Researcher: How does the starting nanobody sit on its target, a YdhG-like domain-containing protein from Geodermatophilaceae?

Target: MPTDPEADDLLSEHPEAVAATAQRLRTVLLEAHPQLEERVRRGWHSINYRDPVAGFVCAIFPTADRVQLVFEHGARLPDPEGRLSGTGKQVRTLDLTTPEEVDAAVVATFLDHAVELGAALRSR

Starting design: QLQLVESGGGLVQAGGSLRLSCTASGSSDLMGWFRQGPGKEREFVAYIALFLGTTYYADSVKGRFTISRDNAKNTLYLQMNSLKSEDTAVYYCAAYILSLGWKDVWGKGTRVTVSS

A model of the two together, with the target as the first chain:
């Protein structure tokens, strides 16, 4: 798996619960889509995920008290249970505060749709 | 194309306060402040994420600096209190544009000098 070794260093700068939540999320994303390329953006304090076909699909933003999983085209993702937050035109987030809140099936489903959408947009 | 213009830099005595402004020519999903001190590499100061109103600060400025945004004016602010000589730097406004393929945009910077 093409992981970025700086991710552990970045996450170590955060409270234990935030770091653990983000580490759980990294695992879930890469297990669901092993082709994703992980890259830390040290300046923006984020862990970004890029698909070879779809391009950038999501990023993990650890904060002082939570982890935000950010989807670039989140407004277009199916979200029948209203799990995503955001009011802008495109970007939505899934907010997580503990590793137990990271539902692998939910995250994988959002990620499946994000990759499919990104691939479709780039083929046009 | 998004353009960022910083203002508000100047000379201030240690312990003093200063407010920086950054006017953007358009909207952005994520904006922040970075700085570069004499002989140092550029370093992160603070960011604000529009999509949830979340803020994050470097440890060196936490409790002394406050980032904020006026969406009506497309203006990002950095309120700097209890300034130290170590805060002397050129301060850069930056934007990370998710919708344009995660492109970084930078202002030209505004100089802050903190004297003892």
């Amino acid at each position: 798996m093409p992981t970025d070794p700086e991710a552990d260093d970045l996450l170590s700068e955060h409270p234990e619960a935030v770091a653990a939540t983000a580490q759980r999320l990294r695992t879930v994303l890469l297990e669901a889509h092993p082709q994703l390329e992980e890259r830390v953006r040290r300046g923006w304090h984020s862990i970004n995920y890029r698909d070879p076909v779809a391009g950038f699909v999501c990023a993990i933003f650890p904060t002082a008290d939570r982890v935000q999983l950010v989807f670039e085209h989140g407004a277009r993702l199916p979200d029948p249970e209203g799990r995503l937050s955001g009011t802008g035109k495109q970007v939505r987030t899934l907010d997580l505060t503990t590793p137990e809140e990271v539902d692998a099936a939910v995250v994988a489903t959002f990620l499946d749709h994000a990759v499919e959408l990104g691939a479709a947009l780039r083929s046009r | 194309q998004l353009q960022l213009v910083e203002s508000g830099g100047g000379l201030v005595q240690a312990g003093g306060s200063l407010r920086l402004s950054c006017t953007a020519s358009g909207s952005s999903d994520l904006m922040g402040w970075f700085r570069q001190g004499p002989g140092k590499e550029r370093e992160f100061v603070a960011y604000i994420a529009l999509f949830l109103g979340t803020t994050y600060y470097a440890d060196s400025v936490k409790g002394r600096f406050t980032i904020s945004r006026d969406n009506a004016k497309n203006t990002l602010y950095l309120q700097m209190n209890s300034l130290k000589s170590e805060d002397t730097a050129v301060y850069y406004c930056a934007a990370y544009i998710l919708s344009l393929g995660w492109k970084d945009v930078w202002g030209k910077g505004t100089r802050v000098t903190v004297s003892s």

Modeller: All structures here are computed, and every statement about binding rests on a predicted interface, with nothing measured. Numbering is sequential along each chain, not by an antibody scheme.

The binder surrounds target W44 with L30, F34, Y47, A94, Y96 and D104, the last two also reaching target R41. Binder Y56 meets target H14 and H45, while binder F51 lies against target V70 and V91.

Researcher: Binder Y96 touches target R41 and W44 and hydrogen-bonds to N48. What does Y96F do?

Modeller: Predicted binding is weaker. Phenylalanine keeps only the W44 contact, and binder Y56 stops packing against target H14. The tyrosine hydroxyl probably secures the ring through N48.

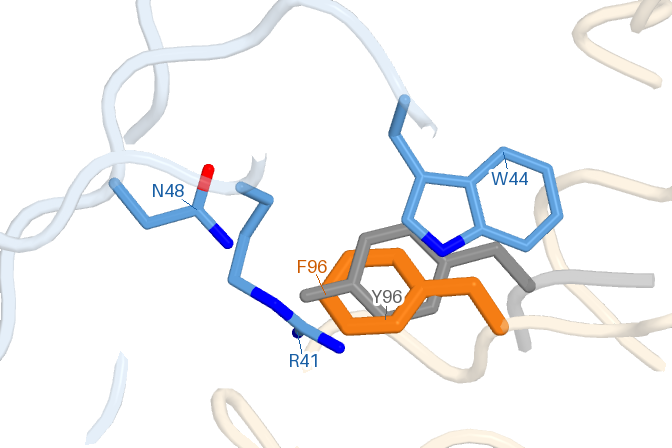
Y96F with the old side chain in gray, the new in orange, and target R41, W44 and N48 in blue. Only one of the repeated predictions is pictured each time, with dashes for its possible hydrogen bonds; the description keeps to bonds found in a majority of the models.

Researcher: And S99K/D104E? Binder S99 grazes target E72, while D104 forms a salt bridge with target R41 and a hydrogen bond with W44.

Modeller: That design is a far poorer predicted binder, with no reliable pose. Glutamate may be too long for the aspartate's site, but either mutation could be responsible.

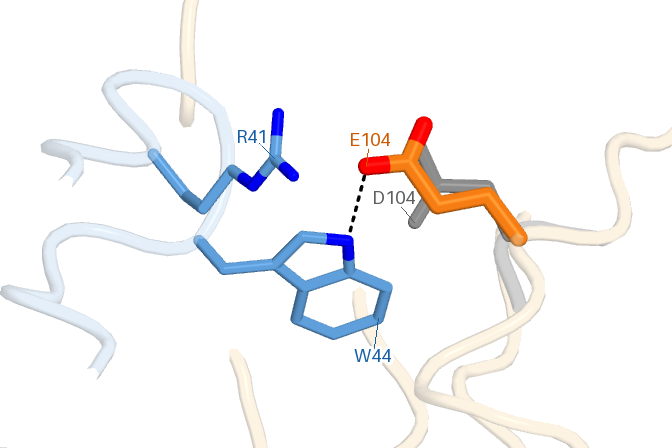
D104E with target R41 and W44.

Researcher: Binder G101 only brushes target F56. What about G101Y?

Modeller: Computed binding stays about level. The tyrosine rests against target R50 and its backbone hydrogen-bonds to R41, so the contacts don't explain the lack of gain. The parent sequence keeps glycine.

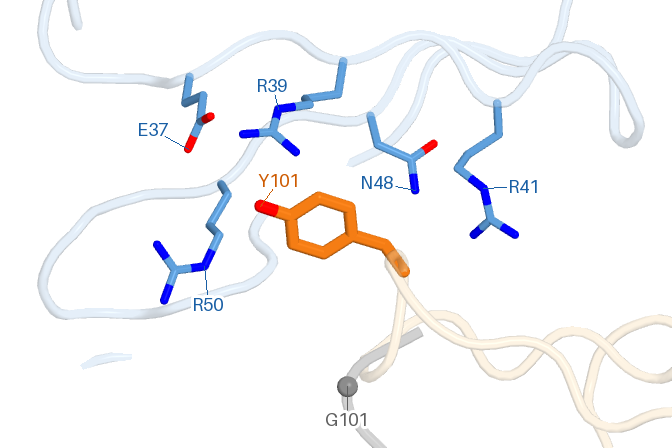
G101Y near target R41 and R50, with the old binder laid onto the new pose.

Researcher: What happens with D29N, where the binder's aspartate skims target V91?

Modeller: Predicted binding hardly changes, and D29 stays. Asparagine is just as loosely engaged with V91, suggesting that the charge matters little here.

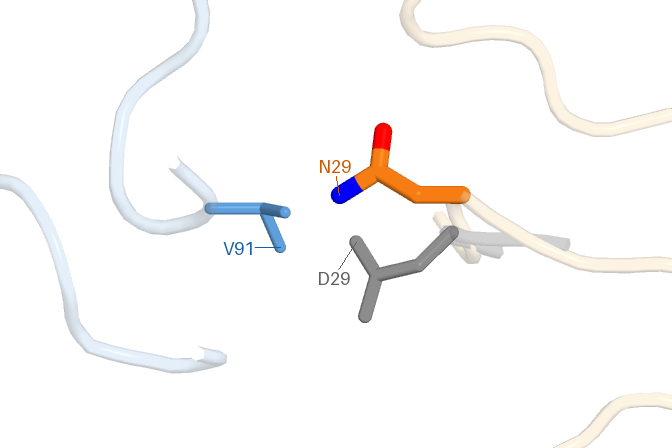
D29N beside target V91.

Researcher: How does D104Y fare, replacing the aspartate bonded to target R41 and W44?

Modeller: The modelled interaction gets much weaker, and the binder's placement becomes uncertain. This single mutation shows that D104 matters, probably because a short, negative side chain can satisfy both the arginine and the tryptophan.

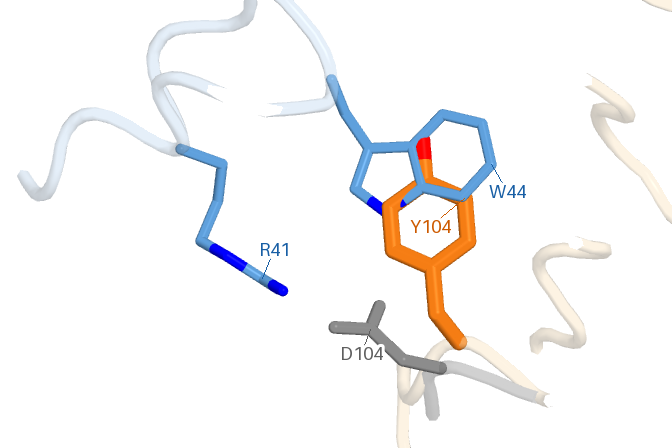
D104Y laid onto the earlier design's pose, with target R41 and W44.

Researcher: Binder F51 sits on target V70 and V91. What does F51W do?

Modeller: Computed binding goes up sharply, and F51W enters the parent sequence. Tryptophan keeps both contacts, adds target F61 and T93, and hydrogen-bonds to Q68. Binder T54 also replaces L52 against Q68. The larger ring likely covers more of this sheet surface while offering a hydrogen-bond donor that phenylalanine lacks.

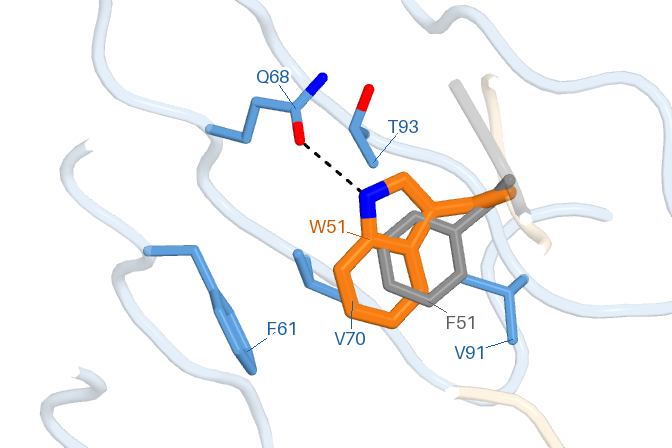
F51W with target F61, Q68, V70, V91 and T93.

Researcher: And W51Q, which exchanges that ring on the target's sheet for an amide?

Modeller: Predicted binding is far weaker. Glutamine hydrogen-bonds to the backbone of target K89 and Q90 and still touches V91, but leaves F61, Q68, V70 and T93. Those polar bonds apparently cannot replace broad aromatic packing.

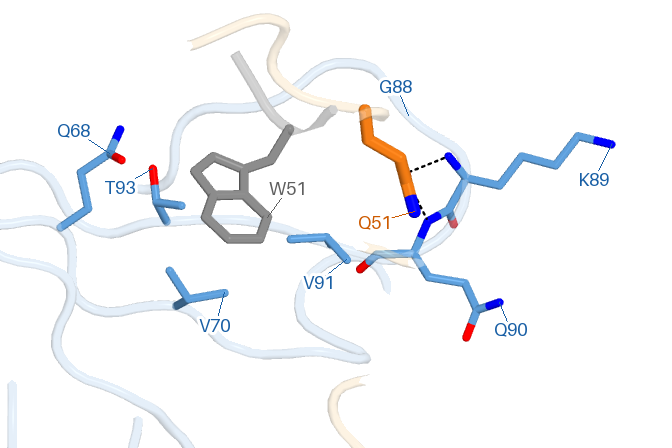
W51Q with target Q68, V70, K89, Q90, V91 and T93.

Researcher: Binder M31 and G32 each make glancing contact with target W44. What about M31F/G32Y?

Modeller: The pair is expected to hurt badly. F31 finds no stable partner. Y32 packs against target W44 and bonds to its backbone, and binder W106 also reaches it, but binder L30 and Y47 lose their packing there and D104 its hydrogen bond. The added bulk seems to rearrange the pocket, though the mutations' effects can't be separated.

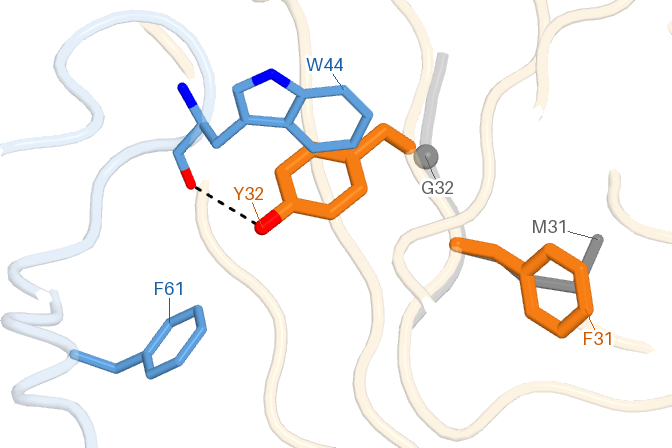
M31F/G32Y with target W44 and F61.

Researcher: Binder L30 contacts target W44 and F61, and L98 contacts target F56 and E72. How does L30Y/L98H do?

Modeller: Computed binding goes down steeply, leaving no dependable pose. Polar rings may fit poorly where the leucines sit, but either change could dominate.

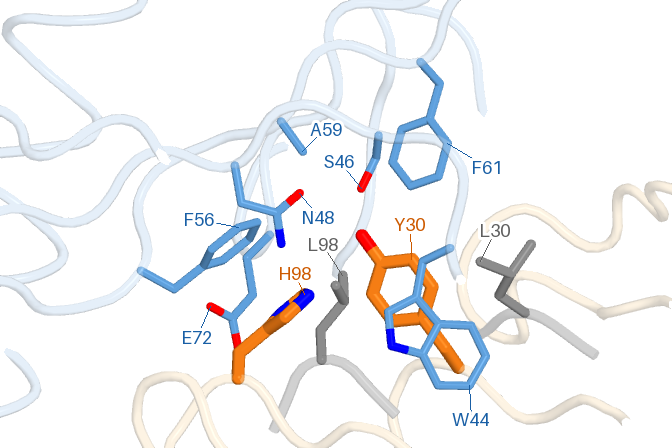
L30Y/L98H with target W44, F56, F61 and E72.

Researcher: What about L98K/D104M, changing the leucine on target F56 and E72 along with the aspartate on R41 and W44?

Modeller: This is a much poorer predicted binder that cannot be placed with confidence. Methionine cannot form the salt bridge, which fits the D104Y result, although the lysine may contribute too.

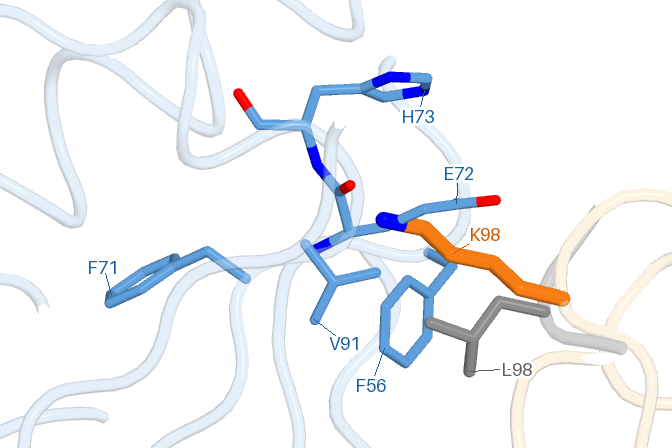
L98K laid onto the earlier design's pose, near target F56, E72 and V91.

Researcher: Binder A94 touches target W44. What does A94F do?

Modeller: The modelled interaction gets far weaker, and no trustworthy pose emerges. Alanine probably leaves room for W44 that a phenyl ring would fill.

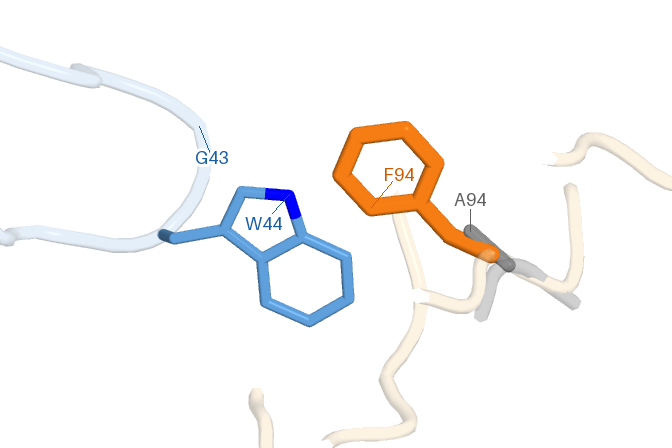
A94F with target G43 and W44.

Researcher: And T54F? The binder's threonine touches target Q68 and hydrogen-bonds to it.

Modeller: That mutation is expected to hurt. Phenylalanine gives up Q68 and leans on target T63. A small polar side chain seems better suited to these polar surroundings.

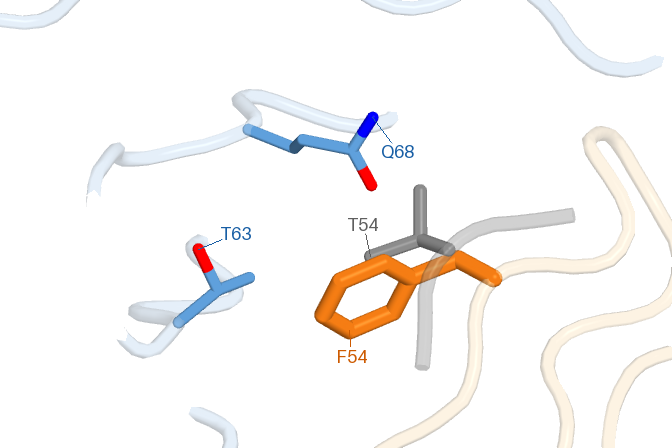
T54F with target T63 and Q68.

Researcher: How does L98R fare, replacing the leucine against target F56 and E72?

Modeller: Computed binding goes down. Arginine keeps E72, reaches target V91 and hydrogen-bonds to Q90, but loses F56. Binder S99 also loses its backbone bond to E72, and D104 its packing on target W44. Leucine's nonpolar fit against F56 may be worth more than the new contacts.

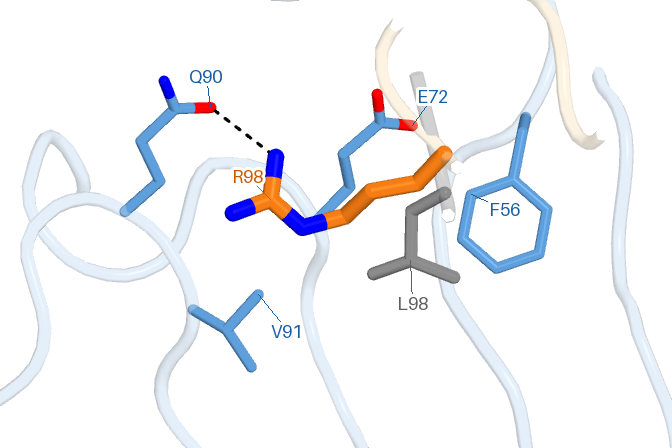
L98R with target F56, E72, Q90 and V91.

Researcher: What about L30F/W51M? Binder L30 meets target W44 and F61, while W51 spans the patch around target V70.

Modeller: Predicted binding is much weaker. F30 keeps the leucine's partners, whereas M51 touches only target G88. Binder L52 gains target T93, and T54 stops packing against Q68. Losing the tryptophan is the likelier cause, given W51Q, but L30F is not tested alone.

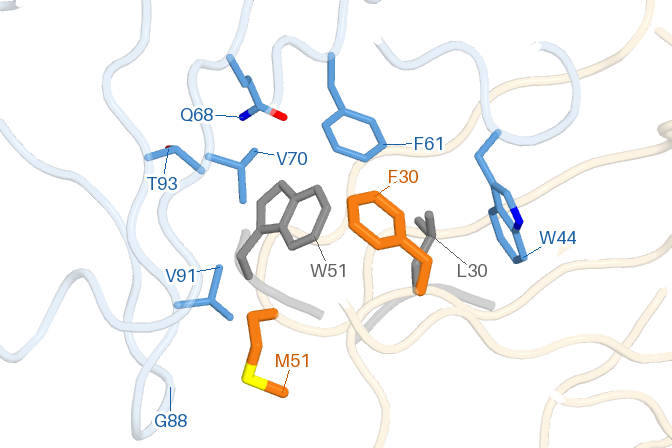
L30F/W51M with target W44, F61, Q68, V70 and G88.

Researcher: And T54Q/A94F, at the binder positions touching target Q68 and W44, respectively?

Modeller: It is a far poorer predicted binder, with an unresolved pose. A94F alone does similar damage, so this says little about glutamine at 54.

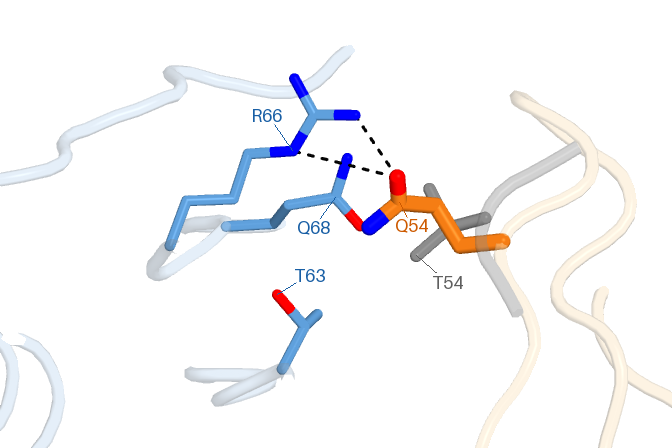
T54Q with target T63, R66 and Q68.

Researcher: In the parent sequence, binder L52 lies against target S85 and G86. What does L52N do?

Modeller: The modelled interaction is about as strong, so L52 stays. Asparagine just grazes target Q68. Binder W51 and T54 lose their hydrogen bonds to Q68, while L98 gains target F61. Those bonds may be dispensable, or the changes may offset each other.

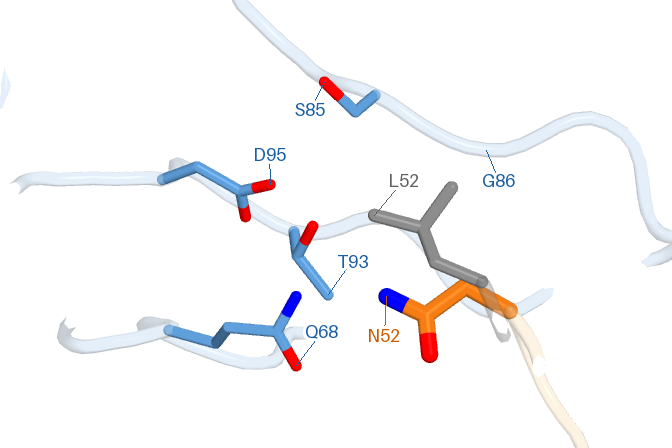
L52N with target Q68, S85 and G86.

Researcher: Binder S99 bonds to target E72 through its backbone, and G101 has no consistent partner. What about S99G/G101D?

Modeller: Predicted binding is stronger, and both mutations join the parent sequence. G99 keeps the backbone bond, D101 forms a salt bridge with target R50, and binder L98 gains target F61 and V91. The charge pair is a plausible reason, but glycine could also let the loop settle, so neither gets sole credit.

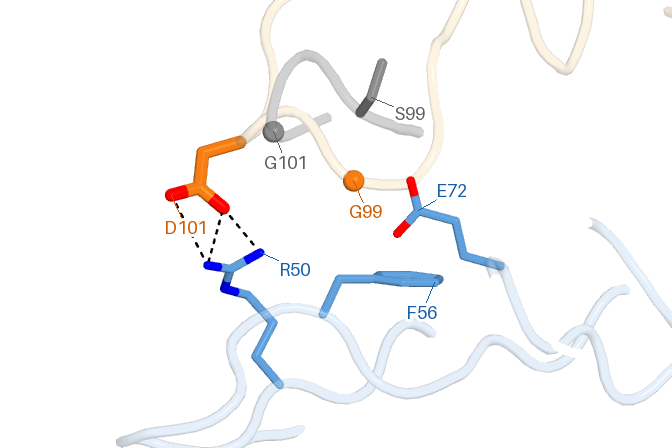
S99G/G101D with target R50, F56 and E72.

Researcher: Binder L52 now rests on target G86. How does L52D fare?

Modeller: Computed binding goes up, and the mutation is kept. Aspartate forms a salt bridge with target R66 and a hydrogen bond with Q68, while binder T54 switches its bond from Q68 to R66. Since asparagine makes little difference in the earlier parent sequence, the charge is the likely benefit, despite the like-charged target D95 nearby.

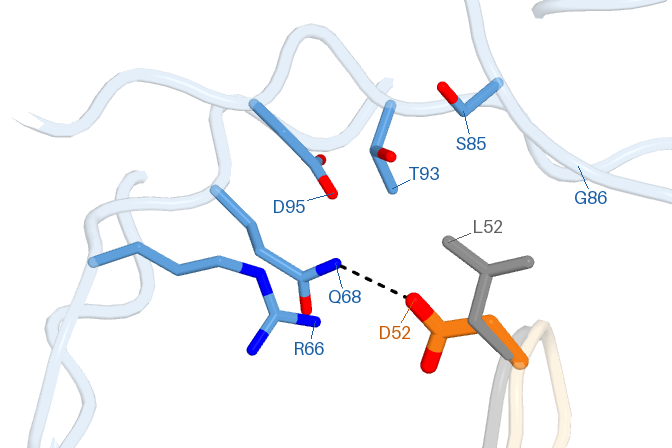
L52D with target R66, Q68, G86 and D95.

Researcher: Which design comes out best overall?

Modeller: The one carrying F51W/L52D/S99G/G101D, a far better predicted binder than the start, with a confidently modelled interface.

Final design: QLQLVESGGGLVQAGGSLRLSCTASGSSDLMGWFRQGPGKEREFVAYIALWDGTTYYADSVKGRFTISRDNAKNTLYLQMNSLKSEDTAVYYCAAYILGLDWKDVWGKGTRVTVSS

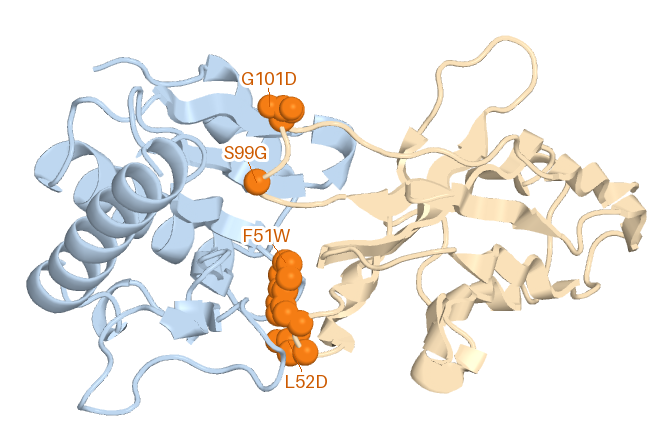
The final complex, with the target pale blue, the binder pale orange and side chains that differ from the start as orange spheres.

Researcher: What does this target want from a binder?

Modeller: The predictions favor a close-fitting pocket for target W44, lined by binder L30, F34, Y47 and a small A94. Beside it they favor tyrosine at 96, bonding to target N48 and R41, and aspartate at 104, linking R41 and W44.

They also favor tryptophan at binder 51 over target F61, V70, V91 and T93, leucine at 98 against target F56, and aspartate at 52 with a small polar residue at 54 facing target R66. G99 and D101 are favored as a pair, although the bridge to target R50 is not among the final design's contacts.

The changes to avoid, by these predictions, are crowding the W44 pocket, replacing binder D104, removing the hydroxyl at 96, and trading the packing at 51 or 98 for flexible polar side chains, even ones that make new hydrogen bonds.